# Mutations in a minibinder against a DUF3572 domain-containing protein

A helical leucine, flanked by other nonpolar side chains and by polar and acidic ones, marked the site on the target, a DUF3572 domain-containing protein from Alphaproteobacteria. The 66-residue starting binder laid two helices across this surface. All structures and rankings came from computational prediction, and none was measured in an experiment.

Target sequence: MKQEQAEVIALQAITFISSEERALHGFLAQSGAGIDDLQSNLTDPAFLAGILDFLLSDESALLVFCEQAEIEPQLIVSARRALPGAENLWDG

Starting binder: MLQAFKDLRSLAKAVKKKVIQLDKESPGAIPQEQVDALIAALDALIAEAEIQIKILQKATGVPDNN

Folding the sequences together gives this model.
Amino acid sequence: MKQEQAEVIALQAITFISSEERALHGFLAQSGAGIDDLQSNLTDPAFLAGILDFLLSDESALLVFCEQAEIEPQLIVSARRALPGAENLWDG
Amino acid sequence: MLQAFKDLRSLAKAVKKKVIQLDKESPGAIPQEQVDALIAALDALIAEAEIQIKILQKATGVPDNN
Repeated sequence: MKQEQAEVIALQAITFISSEERALHGFLAQSGAGIDDLQSNLTDPAFLAGILDFLLSDESALLVFCEQAEIEPQLIVSARRALPGAENLWDG
Repeated sequence: MLQAFKDLRSLAKAVKKKVIQLDKESPGAIPQEQVDALIAALDALIAEAEIQIKILQKATGVPDNN
């Protein structure tokens, strides 16, 4: 999977999270970030990787997102691997 | 509540700009149908947020009538 496609998948994930108030609140509380931080970091692939990490840690949100976006959960894992930070978590 | 919809609108606009930028910088790297669908969803989200903002502002103003 190319990084550009993974970034679009992460942007789809942000769109889903932003439209679901409980998921948005959960993400912001878990990360300590504000909505302005989401806006400021949309150009940072490492931040986008964090969005996917949130979904992968929340099975309920992940399943709903995958159903609405018509994306297989396996593709979310592939997208995460295509973004920065996976090397640090895997090879650490 | 009103501020939450304003924040959502701002976020959706920022995501839309990024998607458009990615598509321009890497033509053909992302399926056009995927780009178009995401932009349409973001446009719908922005429009709905603007509607809720107007409703909340009107509801606040109408009861006060001066």

Every mutation was made in the binder. Each mutant was compared with the reference, meaning the best design up to that point.

(1) Valine 15 to phenylalanine ranked lower and was dropped. Val15, in the first helix, had rested against target Leu11 and Leu42, whereas the mutant could not be placed reliably. The space between these leucines was probably too small for an aromatic ring.

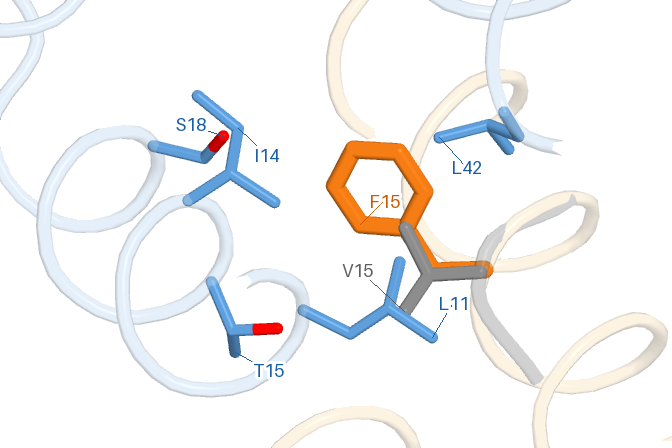
Valine 15 to phenylalanine, with the old side chain gray, the new one orange, and target Leu11, Ile14 and Leu42 blue. Only one of the repeated predictions is pictured each time, with dashes for its possible hydrogen bonds; the text goes by what most predictions agree on, which may be fewer bonds.

(2) Lysine 18 to phenylalanine, isoleucine 30 to asparagine and leucine 38 to glutamine together ranked worse and were discarded. Lys18 had touched target Leu11 and Thr43, Ile30 target Glu4 and Val8, and Leu38 target Leu11, Gln12 and Thr15. No dependable complex emerged. Lost nonpolar packing may have contributed, but no single mutation could be blamed.

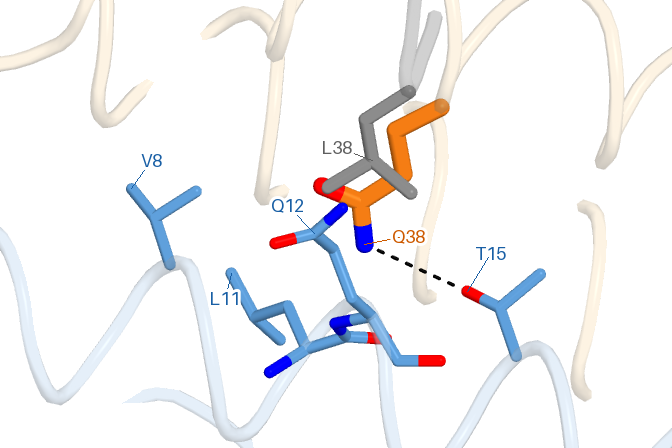
Leucine 38 to glutamine, with target Val8, Leu11, Gln12 and Thr15.

(3) A mutant combining leucine 11 to lysine, valine 15 to lysine and glutamine 34 to asparagine ranked lower, leaving the reference unchanged. Binder Leu11 had sat among target Ile14, Ile35, Leu38 and Gln39, and Gln34 had hydrogen-bonded to target Gln12. The mutant's placement was uncertain. Charges facing nonpolar surface were a plausible cause, although the shorter amide could also have mattered.

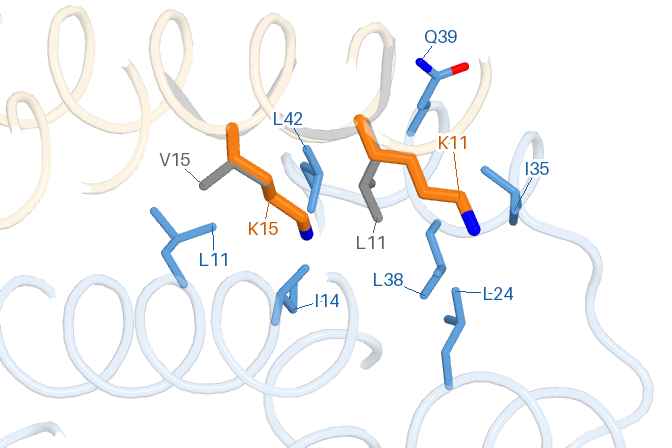
Leucine 11 to lysine and valine 15 to lysine, overlaid on the earlier pose beside target Leu11, Ile14, Leu38 and Leu42.

(4) Leucine 22 to phenylalanine ranked worse and was not kept. Leu22, late in the first helix, had leaned on target Glu7. The ring left the binding arrangement unresolved, suggesting that it was too bulky there.

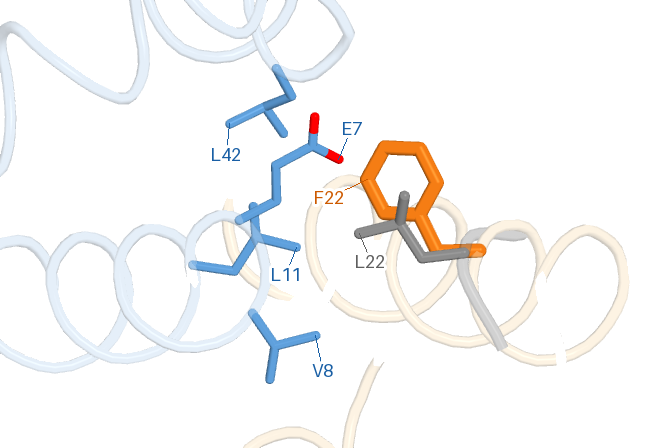
Leucine 22 to phenylalanine, overlaid on the earlier pose beside target Glu7, Val8 and Leu11.

(5) Alanine 4 to tyrosine ranked higher and became the reference. Ala4, early in the first helix, had made no lasting contact. Tyr4 lay against target Glu21 and Leu24 and hydrogen-bonded to the backbone of target Ser18. A ring tipped with a hydroxyl apparently suited this partly polar surface.

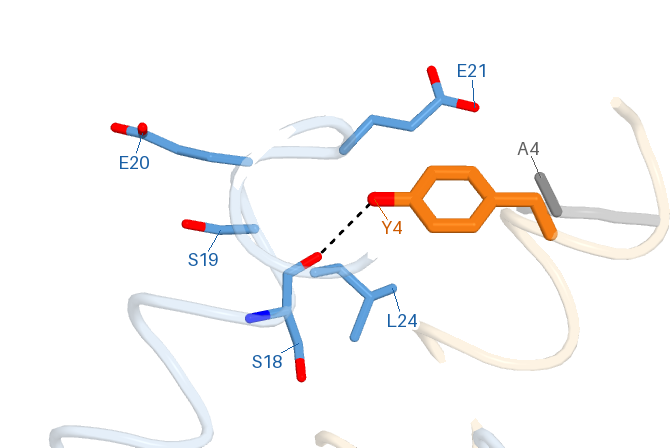
Alanine 4 to tyrosine, with target Ser18, Glu21 and Leu24.

(6) With leucine 8 to phenylalanine, the rank was about the same, and Leu8 stayed. The ring kept the contact with target Ser18 and reached Thr15 and Ser19. Losses along the binder's second helix, including the Gln34 hydrogen bond to target Gln12, may have offset this.

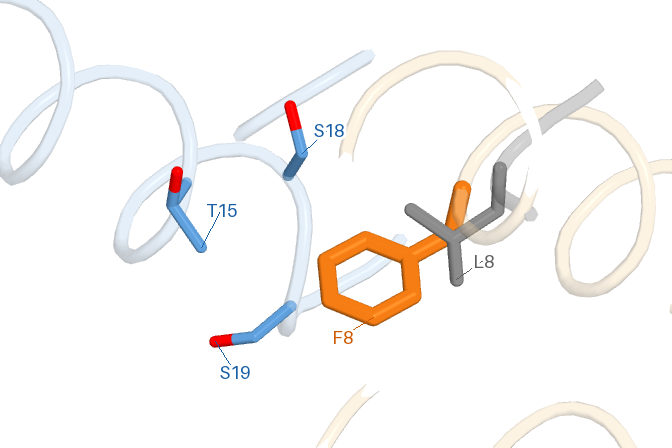
Leucine 8 to phenylalanine, with target Thr15, Ser18 and Ser19.

(7) Leucine 11 to phenylalanine ranked roughly level and was not adopted. Phe11 retained target Ile14, Leu38 and Gln39 and added Leu42, while binder Tyr4 lost its hydrogen bond to target Ser18. This nonpolar patch seemed to accept extra bulk without rewarding it.

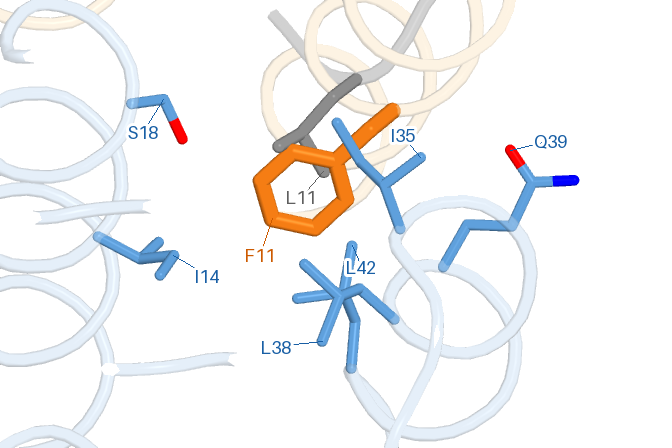
Leucine 11 to phenylalanine, with target Ile14, Leu38, Gln39 and Leu42.

(8) Leucine 38 to alanine left the rank essentially unchanged, so the leucine remained. The shortened side chain, in the second helix, lost target Leu11 but still met Gln12. A large residue appeared dispensable here.

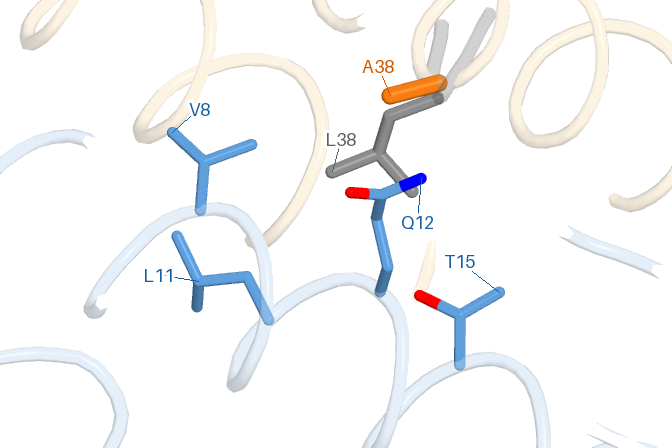
Leucine 38 to alanine, with target Leu11, Gln12 and Thr15.

(9) Aspartate 7 to glutamate ranked lower and was set aside. Both versions of this first-helix residue touched target Ile35, and binder Ser10 even gained a hydrogen bond to target Gln39. The contacts did not explain the decline.

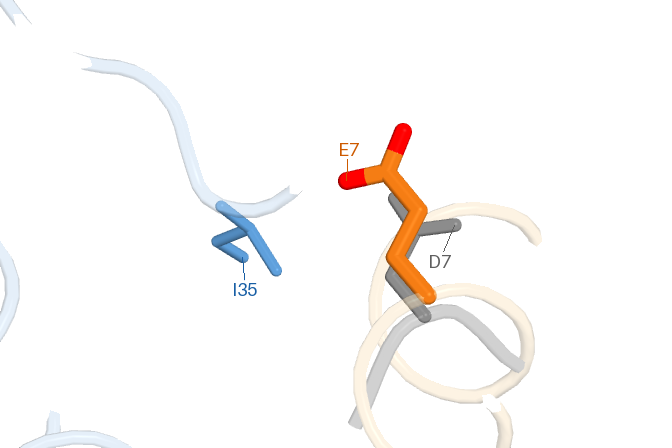
Aspartate 7 to glutamate, with target Ile35.

(10) Leucine 11 to isoleucine ranked better and was carried forward. The side chain kept target Leu38 but exchanged Ile14 and Gln39 for Ser18, Leu24 and Ile35. Because the two residues are equal in size, and phenylalanine had brought no gain, shape probably mattered more than volume: isoleucine branches closer to the backbone.

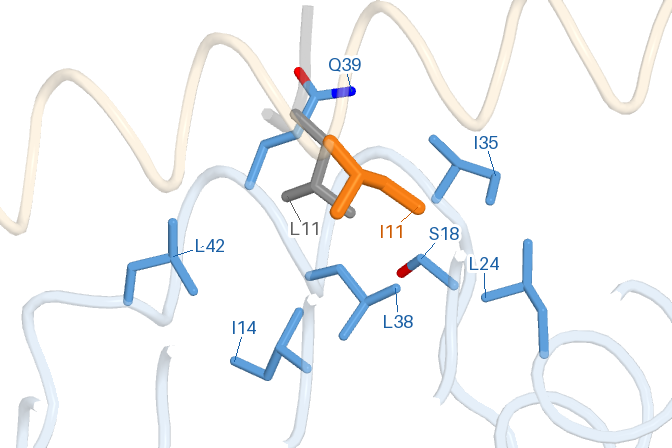
Leucine 11 to isoleucine, with target Ile14, Ser18, Leu24, Ile35 and Leu38.

(11) Alanine 12 to leucine ranked about equal to the reference and was not retained. Leu12 reached target Thr15, where alanine had lacked a steady partner, and binder Val19 shifted from target Val8 to Leu11. The added contact seemed to be worth little.

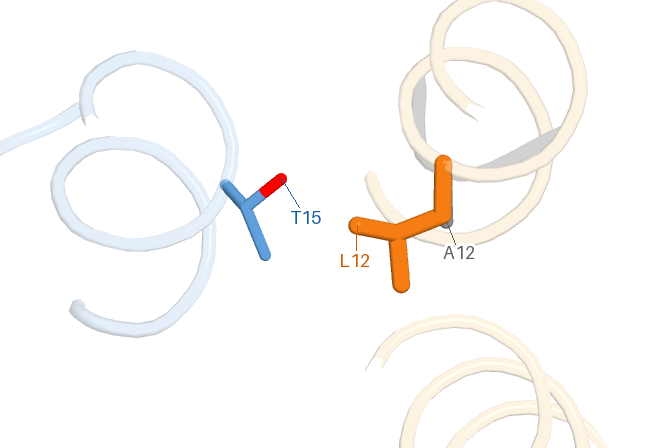
Alanine 12 to leucine, with target Thr15.

(12) The methionine 1 to serine mutant ranked higher and replaced the reference. Met1 had not engaged the target consistently, but Ser1 hydrogen-bonded to target Glu21. A small donor at the chain's end was likely a better partner for that carboxylate.

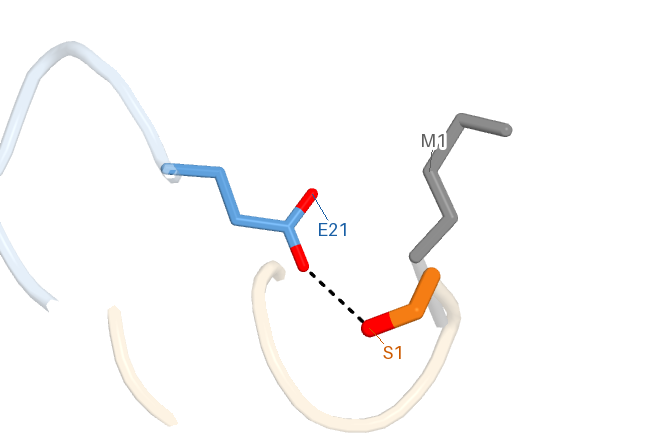
Methionine 1 to serine, with target Glu21.

(13) Together, aspartate 7 to valine, leucine 8 to glycine and leucine 22 to phenylalanine ranked far worse and were rejected. The original residues had met target Ile35, Ser18 and Glu7, respectively, and the mutant had no trustworthy placement. Phe22 had already ranked lower alone, and glycine and valine tend to destabilize helices, but their shares could not be separated.

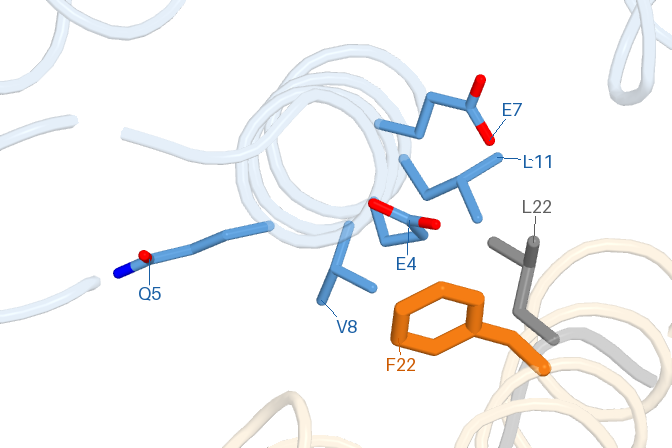
Leucine 22 to phenylalanine, with target Glu4, Glu7 and Val8.

(14) Lysine 18 to arginine ranked better and entered the reference. Arg18 preserved the packing against target Leu11, Leu42 and Thr43, adding a salt bridge to Glu7 and a hydrogen bond to the Leu42 backbone. Its broad guanidinium group could serve both partners, which presumably outweighed binder Ile11 losing target Ser18 and Ile35.

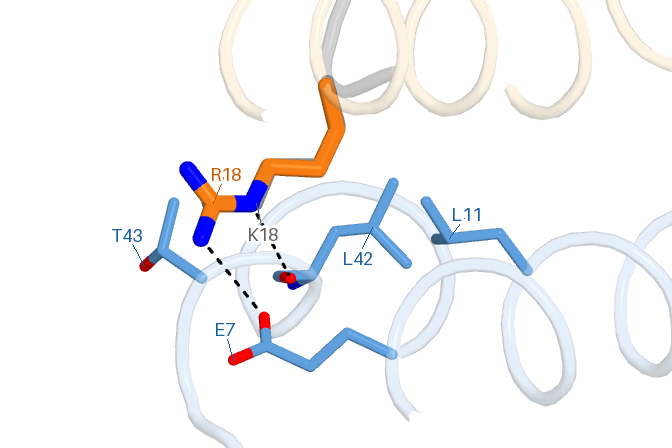
Lysine 18 to arginine, with target Glu7, Leu11, Leu42 and Thr43.

(15) Leucine 22 to isoleucine, isoleucine 30 to valine and alanine 41 to glutamate jointly ranked higher, and all were kept. Residue 22 moved from target Glu7 to Glu4 and Val8. In the loop, Val30 held target Glu4 and Val8 and added Gln5. Glu41, in the second helix, made a new contact with target Thr15. A closer fit along the target helix was a possible reason, though no mutation was tested alone.

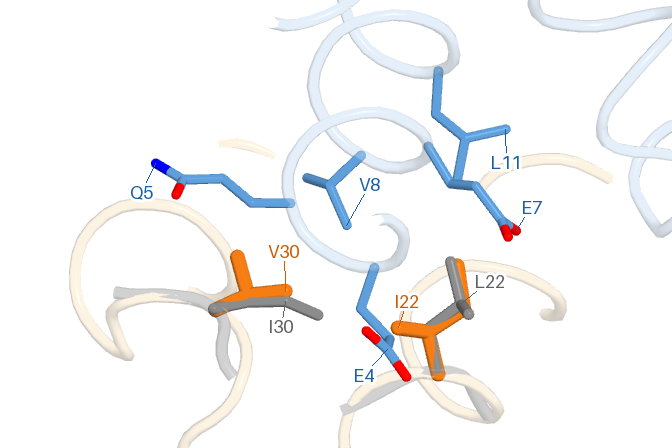
Leucine 22 to isoleucine and isoleucine 30 to valine, with target Glu4, Gln5, Glu7 and Val8.

(16) Isoleucine 11 to proline ranked worse, so Ile11 stayed. Pro11 kept target Ser18 and Leu38 but lost Leu24. Hydrogen bonds also disappeared from binder Ser1 to target Glu21, and from Tyr4 to the target backbone at Ser18 and Glu20. Proline lacks a backbone amide hydrogen and may have distorted the first helix.

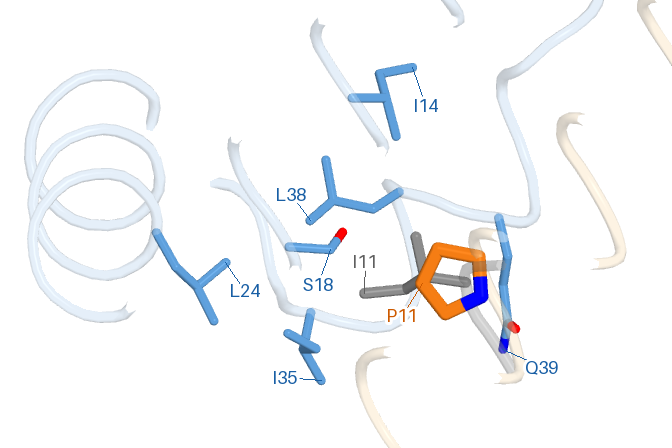
Isoleucine 11 to proline, with target Ser18, Leu24 and Leu38.

The best design overall was mutant 15, which carried Ser1, Tyr4, Ile11, Arg18, Ile22, Val30 and Glu41. It ranked far higher than the start, and its interface was predicted with confidence.

Final binder: SLQYFKDLRSIAKAVKKRVIQIDKESPGAVPQEQVDALIAELDALIAEAEIQIKILQKATGVPDNN

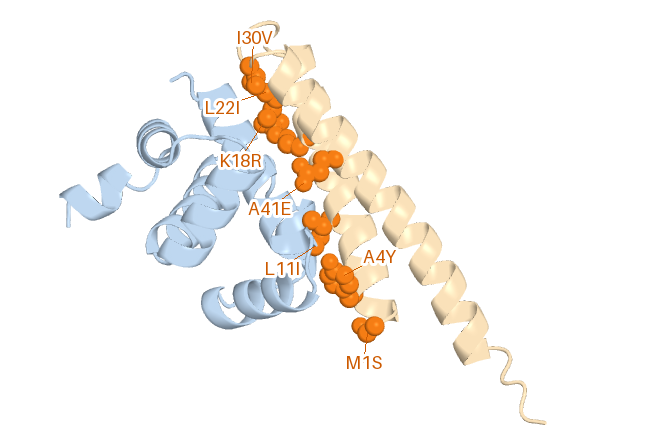
The final complex, with the target pale blue, the binder pale orange and side chains that differ from the start as orange spheres.

Against this target, the predictions favored compact, branched nonpolar residues in the middle of the binder's first helix: Ile11 against target Leu24 and Leu38, and Val15 against target Leu11 and Leu42. Around that core they favored hydrogen-bond donors, with Ser1 facing target Glu21, Tyr4 reaching the target backbone from Ser18 to Glu20, and Arg18 pairing with target Glu7. Ile22 and Val30 over target Val8, with Glu41 at target Thr15, were supported only as a set.

Extra bulk at binder positions 8, 11 and 12 brought no predicted benefit, and position 38 tolerated alanine. The predictions disfavored phenylalanine at 15 or 22, glutamate in place of Asp7, and proline at 11. On the weaker evidence of combined mutations, they also argued against lysines in the nonpolar core and glycine within the first helix.